Q: Which surface of the target does the binder cover? The target is an Arc family DNA-binding protein from an unclassified Mesorhizobium, and the binder is a 79-residue minibinder.

Target sequence: MVHKRQVGENRENTMATPKQTDPQFKLRLTPKIKRRIEENAATNNRSLNAEMIDCLDKGLEHERLLNVIRSREREIALLSTQSTELAESLTRREERLYADLVTLRRLQPENEALKETIKSKDEIIENLQESMSLMRMMNDMQRLNVSLLFAILDEAEAGSDDLLQKTIAHRKIVPTPEQEKDAEQMVLEMRRVARMLPKDPSSP

Starting binder sequence: MKSLREYIELQEEFKRASERQLESGGDPSTAREVIEVLSRAYEFLKERKGDELYSIFFSNFSQNLSLFSPFLKKYLRRR

This is the structural model for those sequences.
């Protein structure tokens, strides 16, 4: 691997021993620090100078690594906050959806009940329309019958029975005994039913 | 022609009772009124079987029964 640095010295994995042409400077150490470096150099099996270079190199790198760690920790904290906010948002959405589903379940049986009510009312309307059609037909025929009877009467008062004779010819002349019996039976049934009906409109 | 005038009056009573039944939307008390008029018309008819106009009266009465019969059926099924 080739690590090409454009500015300044940087650590490379091949930099173990300094070259004689490299810069020098002299450093005075406290006795305590010198002893610690000598002990470490022995432990690490290398010269005092190589041990000092390694310590300095690690020291310079230490600050850089701390800054990288702090940056990563800030990034983790941000992502953790965002993750928490998203989880809370999803929870609120689930609660709203559940409330909507409960409402929908309550409305469905109300819709079915309304459909049944409409069906019942449609049947009532149909029956009423049929009854009113029959009543109108009855009234229309009664109007014509009354008008015909008056016309017969008026003509007879004028001395003519032509309309009367024509009406007799068209209306089947003589009821049979069976027809009279049927009419009587109907009247008897009507009278029986009438006893069960109220006399006044306000009566239940 | 006297009997004809009397029958015309009964027919007008039936018409008026039927109009009240229609206006009430078929109230049971108006149905009773229609039946009472029909009952009186039937008694008129029975007393005049020998009348020259009997066939006309009976034909008209039978038509009135047929027109009312559907309403009567609503009460008969309670039996």
């Amino acid at each position: 691997m080739v690590h090409k640095r454009q500015v300044g010295e940087n650590r490379e994995n091949t930099m173990a021993t300094p070259k004689q042409t490299d810069p020098q400077f002299k450093l005075r150490l406290t006795p305590k620090i010198k002893r610690r470096i000598e002990e470490n150099a022995a432990t690490n099996n290398r010269s005092l100078n190589a041990e000092m270079i390694d310590c300095l190199d690690k020291g310079l790198e230490h600050e850089r690594l701390l800054n990288v760690i702090r940056s990563r920790e800030r990034e983790i904290a941000l992502l953790s906050t965002q993750s928490t906010e998203l989880a809370e948002s999803l929870t609120r959405r689930e609660e709203r959806l559940y409330a909507d589903l409960v409402t929908l379940r309550r409305l469905q049986p109300e819709n079915e009940a309304l459909k049944e009510t409409i069906k019942s009312k449609d049947e009532i309307i149909e029956n009423l329309q049929e009854s009113m059609s029959l009543m109108r037909m009855m009234n229309d025929m009664q109007r014509l019958n009354v008008s015909l009877l008056f016309a017969i009467l008026d003509e007879a008062e004028a001395g003519s029975d032509d309309l009367l004779q024509k009406t007799i010819a068209h209306r089947k002349i003589v009821p049979t005994p069976e027809q009279e019996k049927d009419a009587e039976q109907m009247v008897l049934e009507m009278r029986r039913v009438a006893r069960m009906l109220p006399k006044d409109p306000s009566s239940p | 022609m006297k009997s004809l005038r009397e029958y015309i009056e009964l027919q007008e009573e039936f018409k008026r009772a039927s109009e009240r039944q229609l206006e009430s939307g078929g109230d049971p008390s108006t149905a009773r009124e229609v039946i009472e008029v029909l009952s009186r018309a039937y008694e008129f008819l029975k007393e005049r079987k020998g009348d020259e106009l009997y066939s006309i009266f009976f034909s008209n009465f039978s038509q009135n029964l047929s027109l009312f019969s559907p309403f009567l059926k609503k009460y008969l099924r309670r039996r």

A: It covers the helices and loops near the target's C-terminus, from about Ser131 to Asp200, a surface rich in methionine and leucine with polar and charged residues among them. All three binder helices take part. The structures here are predictions, and each outcome is computed from the modelled interface, not measured.

Q: What does Arg5→Gln do in the binder's first helix?

A: Predicted binding is essentially unchanged. Arg5 lies against the target's Leu153 and forms a salt bridge with its Glu157. Glutamine keeps the leucine contact and offers Glu157 a hydrogen bond, so a neutral polar group seems to serve as well as a charge. The starting design remains the running best.

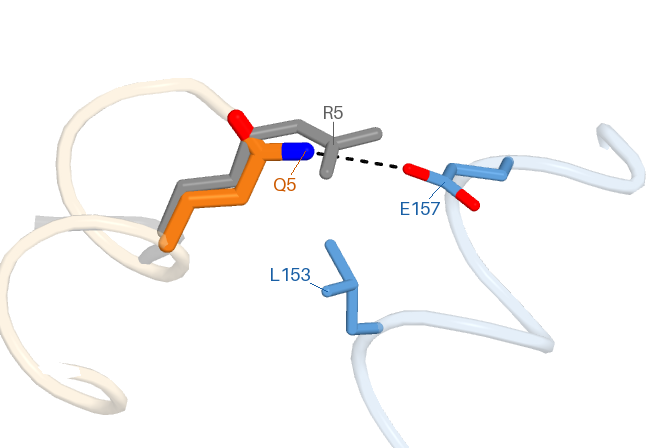
Arg5→Gln near Leu153 and Glu157, with the old side chain in gray, the new one in orange and target residues in blue. Throughout, dashed lines are the polar contacts of just the one model drawn; the description keeps to bonds found in a majority of the models.

Q: And Lys74→Asp, in the third helix?

A: The design is level by the score, and the mutation is not kept. Lys74 hydrogen-bonds to the target's Ser131, whereas the shorter, oppositely charged aspartate finds no consistent partner. That bond appears to contribute little.

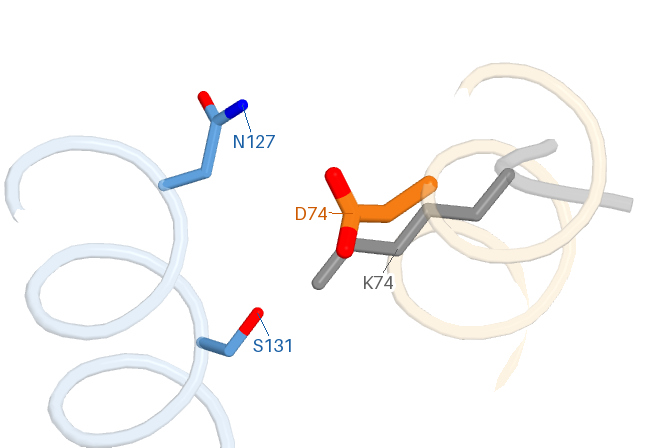
Lys74→Asp, shown with the target's Asn127 and Ser131.

Q: How does Gln21→Leu fare in the first helix?

A: It brings neither a predicted gain nor a loss. Gln21 rests against the target's Met135. Leucine might seem a natural partner for methionine, but it makes no lasting contact with the target, and glutamine stays.

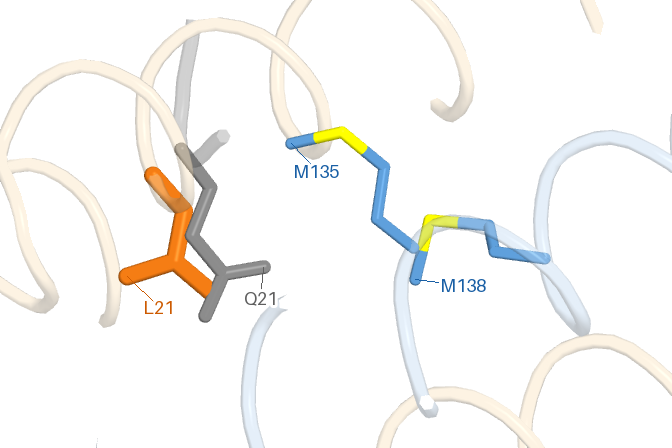
Gln21→Leu beside the target's Met135 and Met138.

Q: What about Arg32→Ala, in the second helix?

A: The design is expected to bind about as well as the running best, which stands. Arg32 hydrogen-bonds to the backbone of the target's Ala194 and Leu197 and lies along both, but it also brings its positive charge close to the target's Lys199. Alanine touches only Leu197. Relief from repulsion may offset the lost bonds.

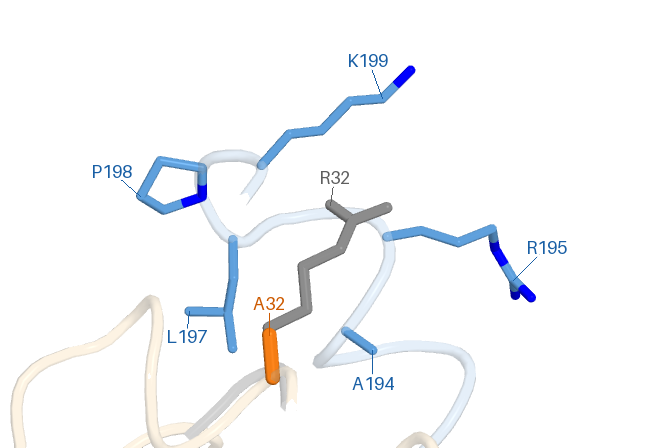
Arg32→Ala with the target's Ala194, Arg195, Leu197, Pro198 and Lys199.

Q: What happens with Lys15→Leu, in the first helix?

A: This is a predicted gain. Lys15 only grazes the target's Asn139, Gln142 and Arg143, while leucine settles against Arg143. An arginine has a hydrocarbon stalk beneath its charged tip, so a nonpolar neighbor plausibly suits it better than another positive charge. The design with Leu15 becomes the running best.

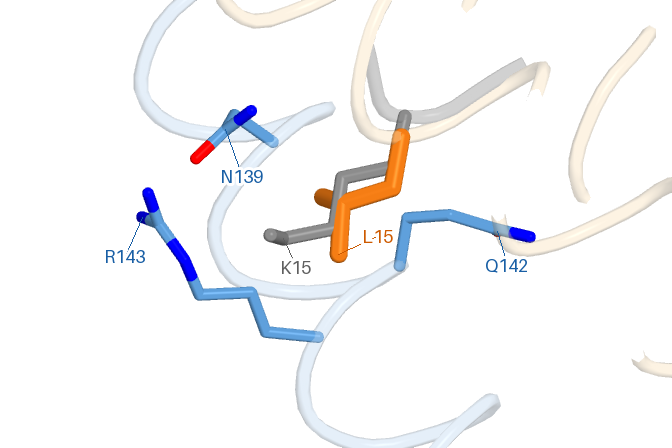
Lys15→Leu facing the target's Asn139, Gln142 and Arg143.

Q: What does Leu22→Glu do, further along that helix?

A: The prediction holds steady. Leu22 sits against the target's Met132 and Arg136. Glutamate lies against Met135 and Arg136, forming a salt bridge with that arginine and a hydrogen bond with Asn139. Polar groups must shed water to pair up, which may cancel the benefit. Leucine is retained.

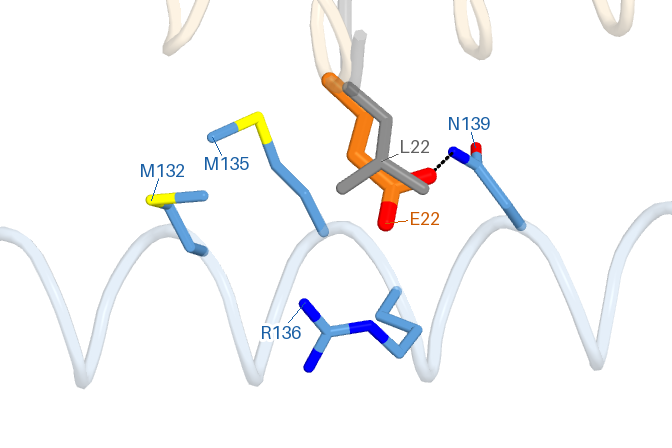
Leu22→Glu among the target's Met132, Met135, Arg136 and Asn139.

Q: And Gln21→Asn?

A: It is an equally good predicted binder and is not carried forward. Asparagine has the same amide on a side chain one carbon shorter, and it loses the contact with the target's Met135. In this background, that contact seems dispensable.

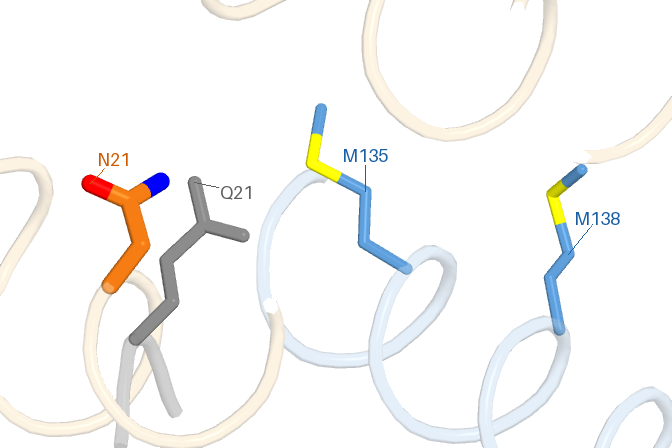
Gln21→Asn near the target's Met135 and Met138.

Q: How does Ile8→Val compare, in the first helix?

A: The design is expected to be a stronger binder. Valine meets the same hydrophobic patch as isoleucine, the target's Leu149, Phe150 and Leu153. The differences lie nearby: the binder's Gln11 gains a backbone hydrogen bond with the target's Gln142, a hydrogen bond to Asn145 and a contact with Leu149, although the binder's Tyr7 leaves Leu149 and its Leu4 leaves Ile152. Removing one carbon may let the helix seat more favorably. The running best now carries Val8 and Leu15.

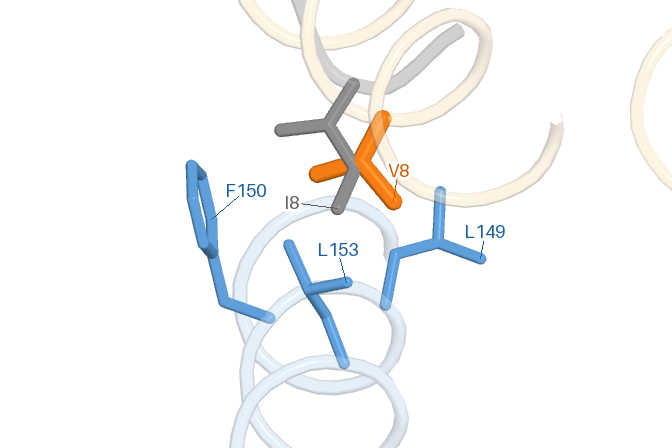
Ile8→Val against the target's Leu149, Phe150 and Leu153.

Q: What does Gln21→Leu do in this background?

A: Here it gives a predicted loss and is dropped. Leucine only brushes the target's Met135, where glutamine rests against it. The binder's Gln11 also loses its bond to Asn145 and its backbone bond with Gln142. Since this mutation is neutral in the starting design, the cost may come from disturbing bonds that the starting design lacks. A mutation's effect can depend on the rest of the sequence.

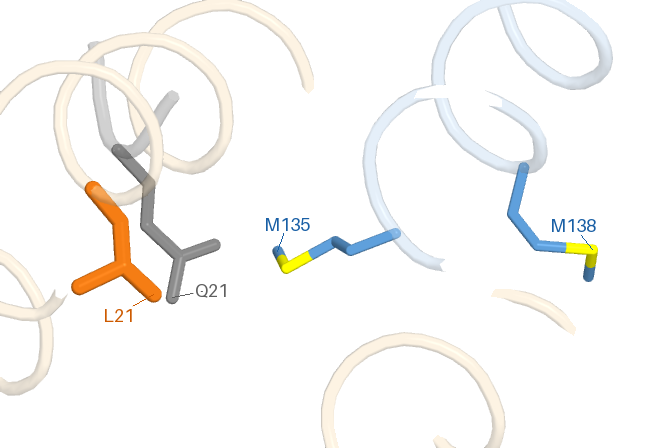
Gln21→Leu, drawn with the target's Met135 and Met138.

Q: What about Leu15→Phe?

A: It is inferior by the score. Leu15 now lies against the target's Gln142, Arg143 and Val146, and phenylalanine reaches Asn139 as well. However, the backbone bond between the binder's Gln11 and Gln142 disappears, and the binder's Phe14 and Leu67 both lose the target's Met138. The site seems to suit a medium-sized nonpolar side chain, with a rigid ring perhaps displacing its neighbors. Leu15 stays.

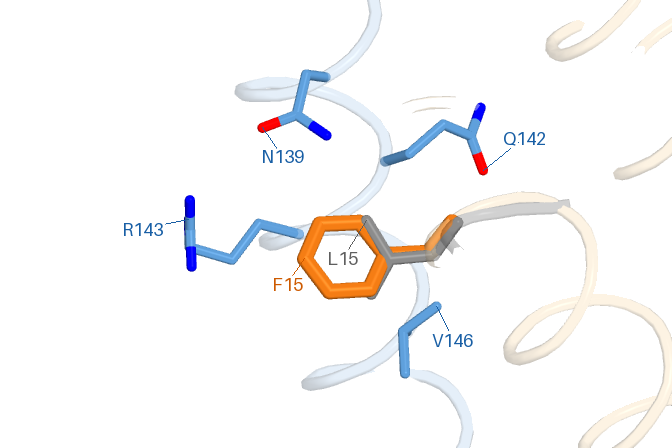
Leu15→Phe with the target's Asn139, Gln142, Arg143 and Val146.

Q: And Leu67→Met, in the third helix?

A: Expected binding is much the same, so the running best keeps leucine. Both side chains nestle against the target's Met138 and Met141. They are similar in size and hydrophobicity, and the flexible methionines opposite can probably accommodate either shape.

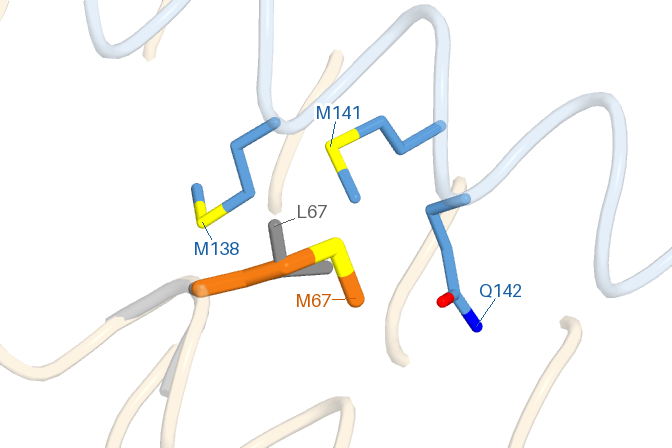
Leu67→Met beside the target's Met138, Met141 and Gln142.

Q: How does Phe58→Met fare, earlier in the same helix?

A: It ties by the score and is not adopted. The ring of Phe58 spans the target's Pro175, Gln179, Glu180 and Ala183, while the slimmer methionine keeps only Pro175 and Glu180. The ring's wider coverage apparently adds little on this partly polar surface.

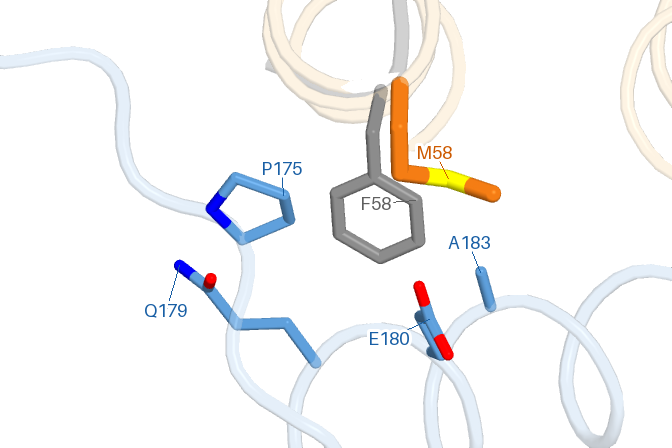
Phe58→Met facing the target's Pro175, Gln179, Glu180 and Ala183.

Q: And Phe58→Gln?

A: The predicted result is again comparable, and Phe58 remains. Glutamine touches only the target's Pro175, which the binder's Tyr54 no longer contacts. With aromatic, sulfur-containing and amide side chains all faring alike, the position looks permissive.

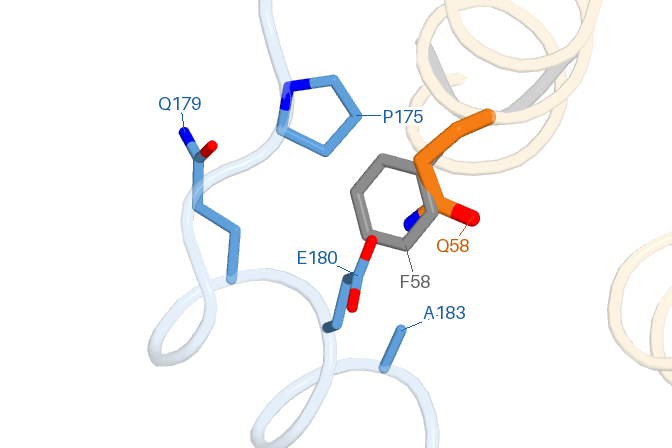
Phe58→Gln with the target's Pro175, Gln179, Glu180 and Ala183.

Q: What does Glu12→Ile do in the first helix?

A: It makes a poorer predicted binder and is discarded. Glutamate and isoleucine both lie against the target's Phe150, so the greasier side chain gains no new partner. Meanwhile the binder's Val8 loses the target's Leu153, and Gln11 loses its hydrogen bonds with Gln142. Isoleucine branches close to the backbone, and that bulk may shift the helix.

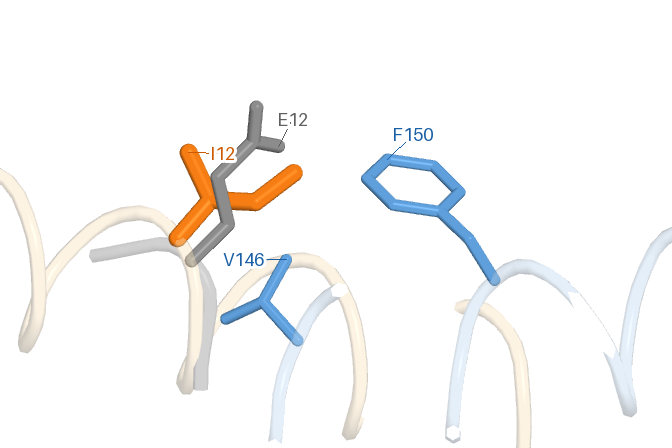
Glu12→Ile near the target's Val146 and Phe150.

Q: What about Asp27→Ser, in the loop after that helix?

A: There is no appreciable predicted change, and aspartate is kept. Asp27 hydrogen-bonds to the backbone of the target's Ser202, while serine makes only a glancing contact with Asp200. The binder's Ser29 and Arg32 also lose touch with Asp200 and Lys199, respectively. This loop at the target's tail seems to matter little.

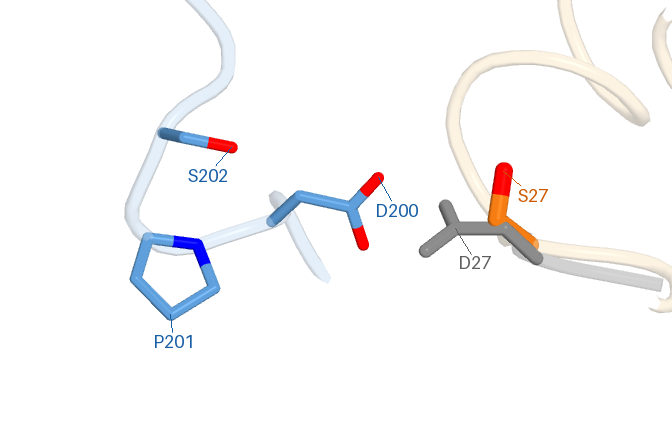
Asp27→Ser alongside the target's Asp200, Pro201 and Ser202.

Q: And Glu43→Pro, in the second helix?

A: The design is expected to be a weaker binder, so Glu43 stays. Glutamate forms a salt bridge with the target's Arg191, which proline hardly reaches. Proline also lacks the backbone hydrogen that a helix needs. New salt bridges appear, from the binder's Arg5 to Asp154 and its Lys46 to Glu184, but Gln11 loses its bonds with Gln142 and Asn145. The lost charge pair and possible helix distortion cannot be separated as causes.

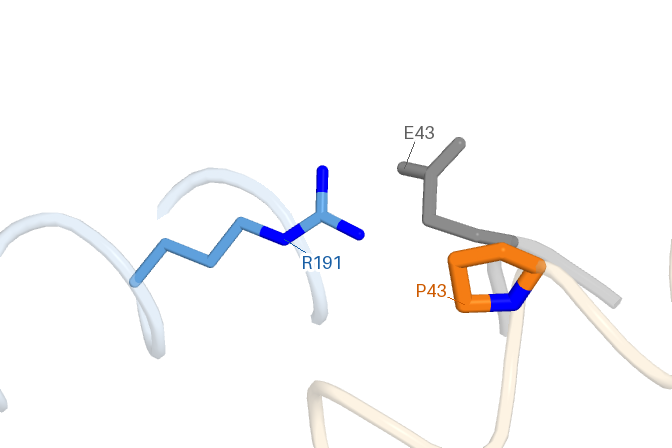
Glu43→Pro opposite the target's Arg191.

Q: How does Ser18→Tyr compare, in the first helix?

A: The outcome is a predicted loss. Ser18 hydrogen-bonds to the target's Asn139, whereas tyrosine merely leans on it. The binder's Gln11 again loses its bonds with Gln142 and Asn145. A large ring in place of a small hydroxyl side chain may push the helix out of position, and serine is retained.

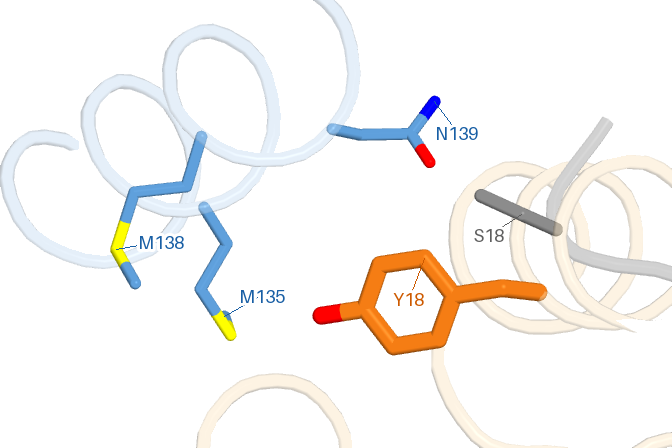
Ser18→Tyr with the target's Met135, Met138 and Asn139.

Q: Which design is best overall?

A: The one carrying Ile8→Val + Lys15→Leu. It is a far better predicted binder than the starting design, and its interface is modelled with confidence.

Final binder sequence: MKSLREYVELQEEFLRASERQLESGGDPSTAREVIEVLSRAYEFLKERKGDELYSIFFSNFSQNLSLFSPFLKKYLRRR

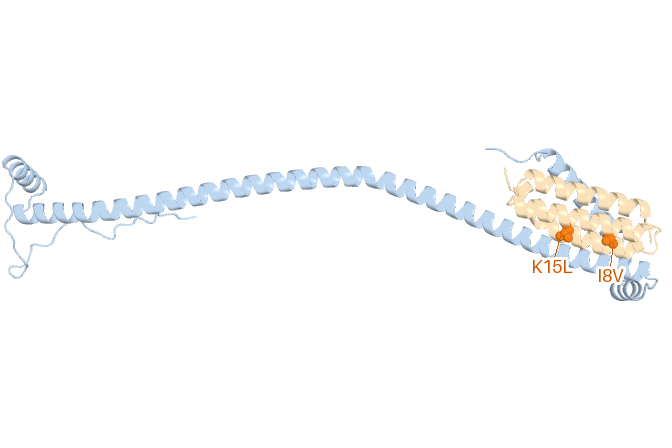
The whole final complex, with the target in pale blue, the binder in pale orange and the side chains that differ from the start as orange spheres.

Q: What does this target want from a binder?

A: The predictions favor a closely fitted first helix. That means compact valine at binder position 8, against the target's Leu149, Phe150 and Leu153, and a medium-sized nonpolar leucine at 15, against Gln142, Arg143 and Val146. Between them, Gln11 hydrogen-bonds to the target's Gln142 and Asn145. Its backbone bond with Gln142 vanishes in every design with a predicted loss, which suggests it marks a good fit, though Gln11 itself is never mutated. The predictions also favor keeping small, polar Ser18 facing Asn139, Glu12 beside Phe150, Gln21 beside Met135 and Glu43 paired with Arg191.

The binder's Ile35, Leu38, Phe61, Leu65, Phe68 and Leu72 provide hydrophobic cover around the target's Met186, Val187 and Met190, though their importance is untested. Binder positions 5, 22, 27, 32, 58, 67 and 74 tolerate the substitutions tried. The predictions argue against lysine at 15, aromatic rings at 15 or 18, isoleucine at 12, proline at 43 and, once Val8 and Leu15 are in place, leucine at 21.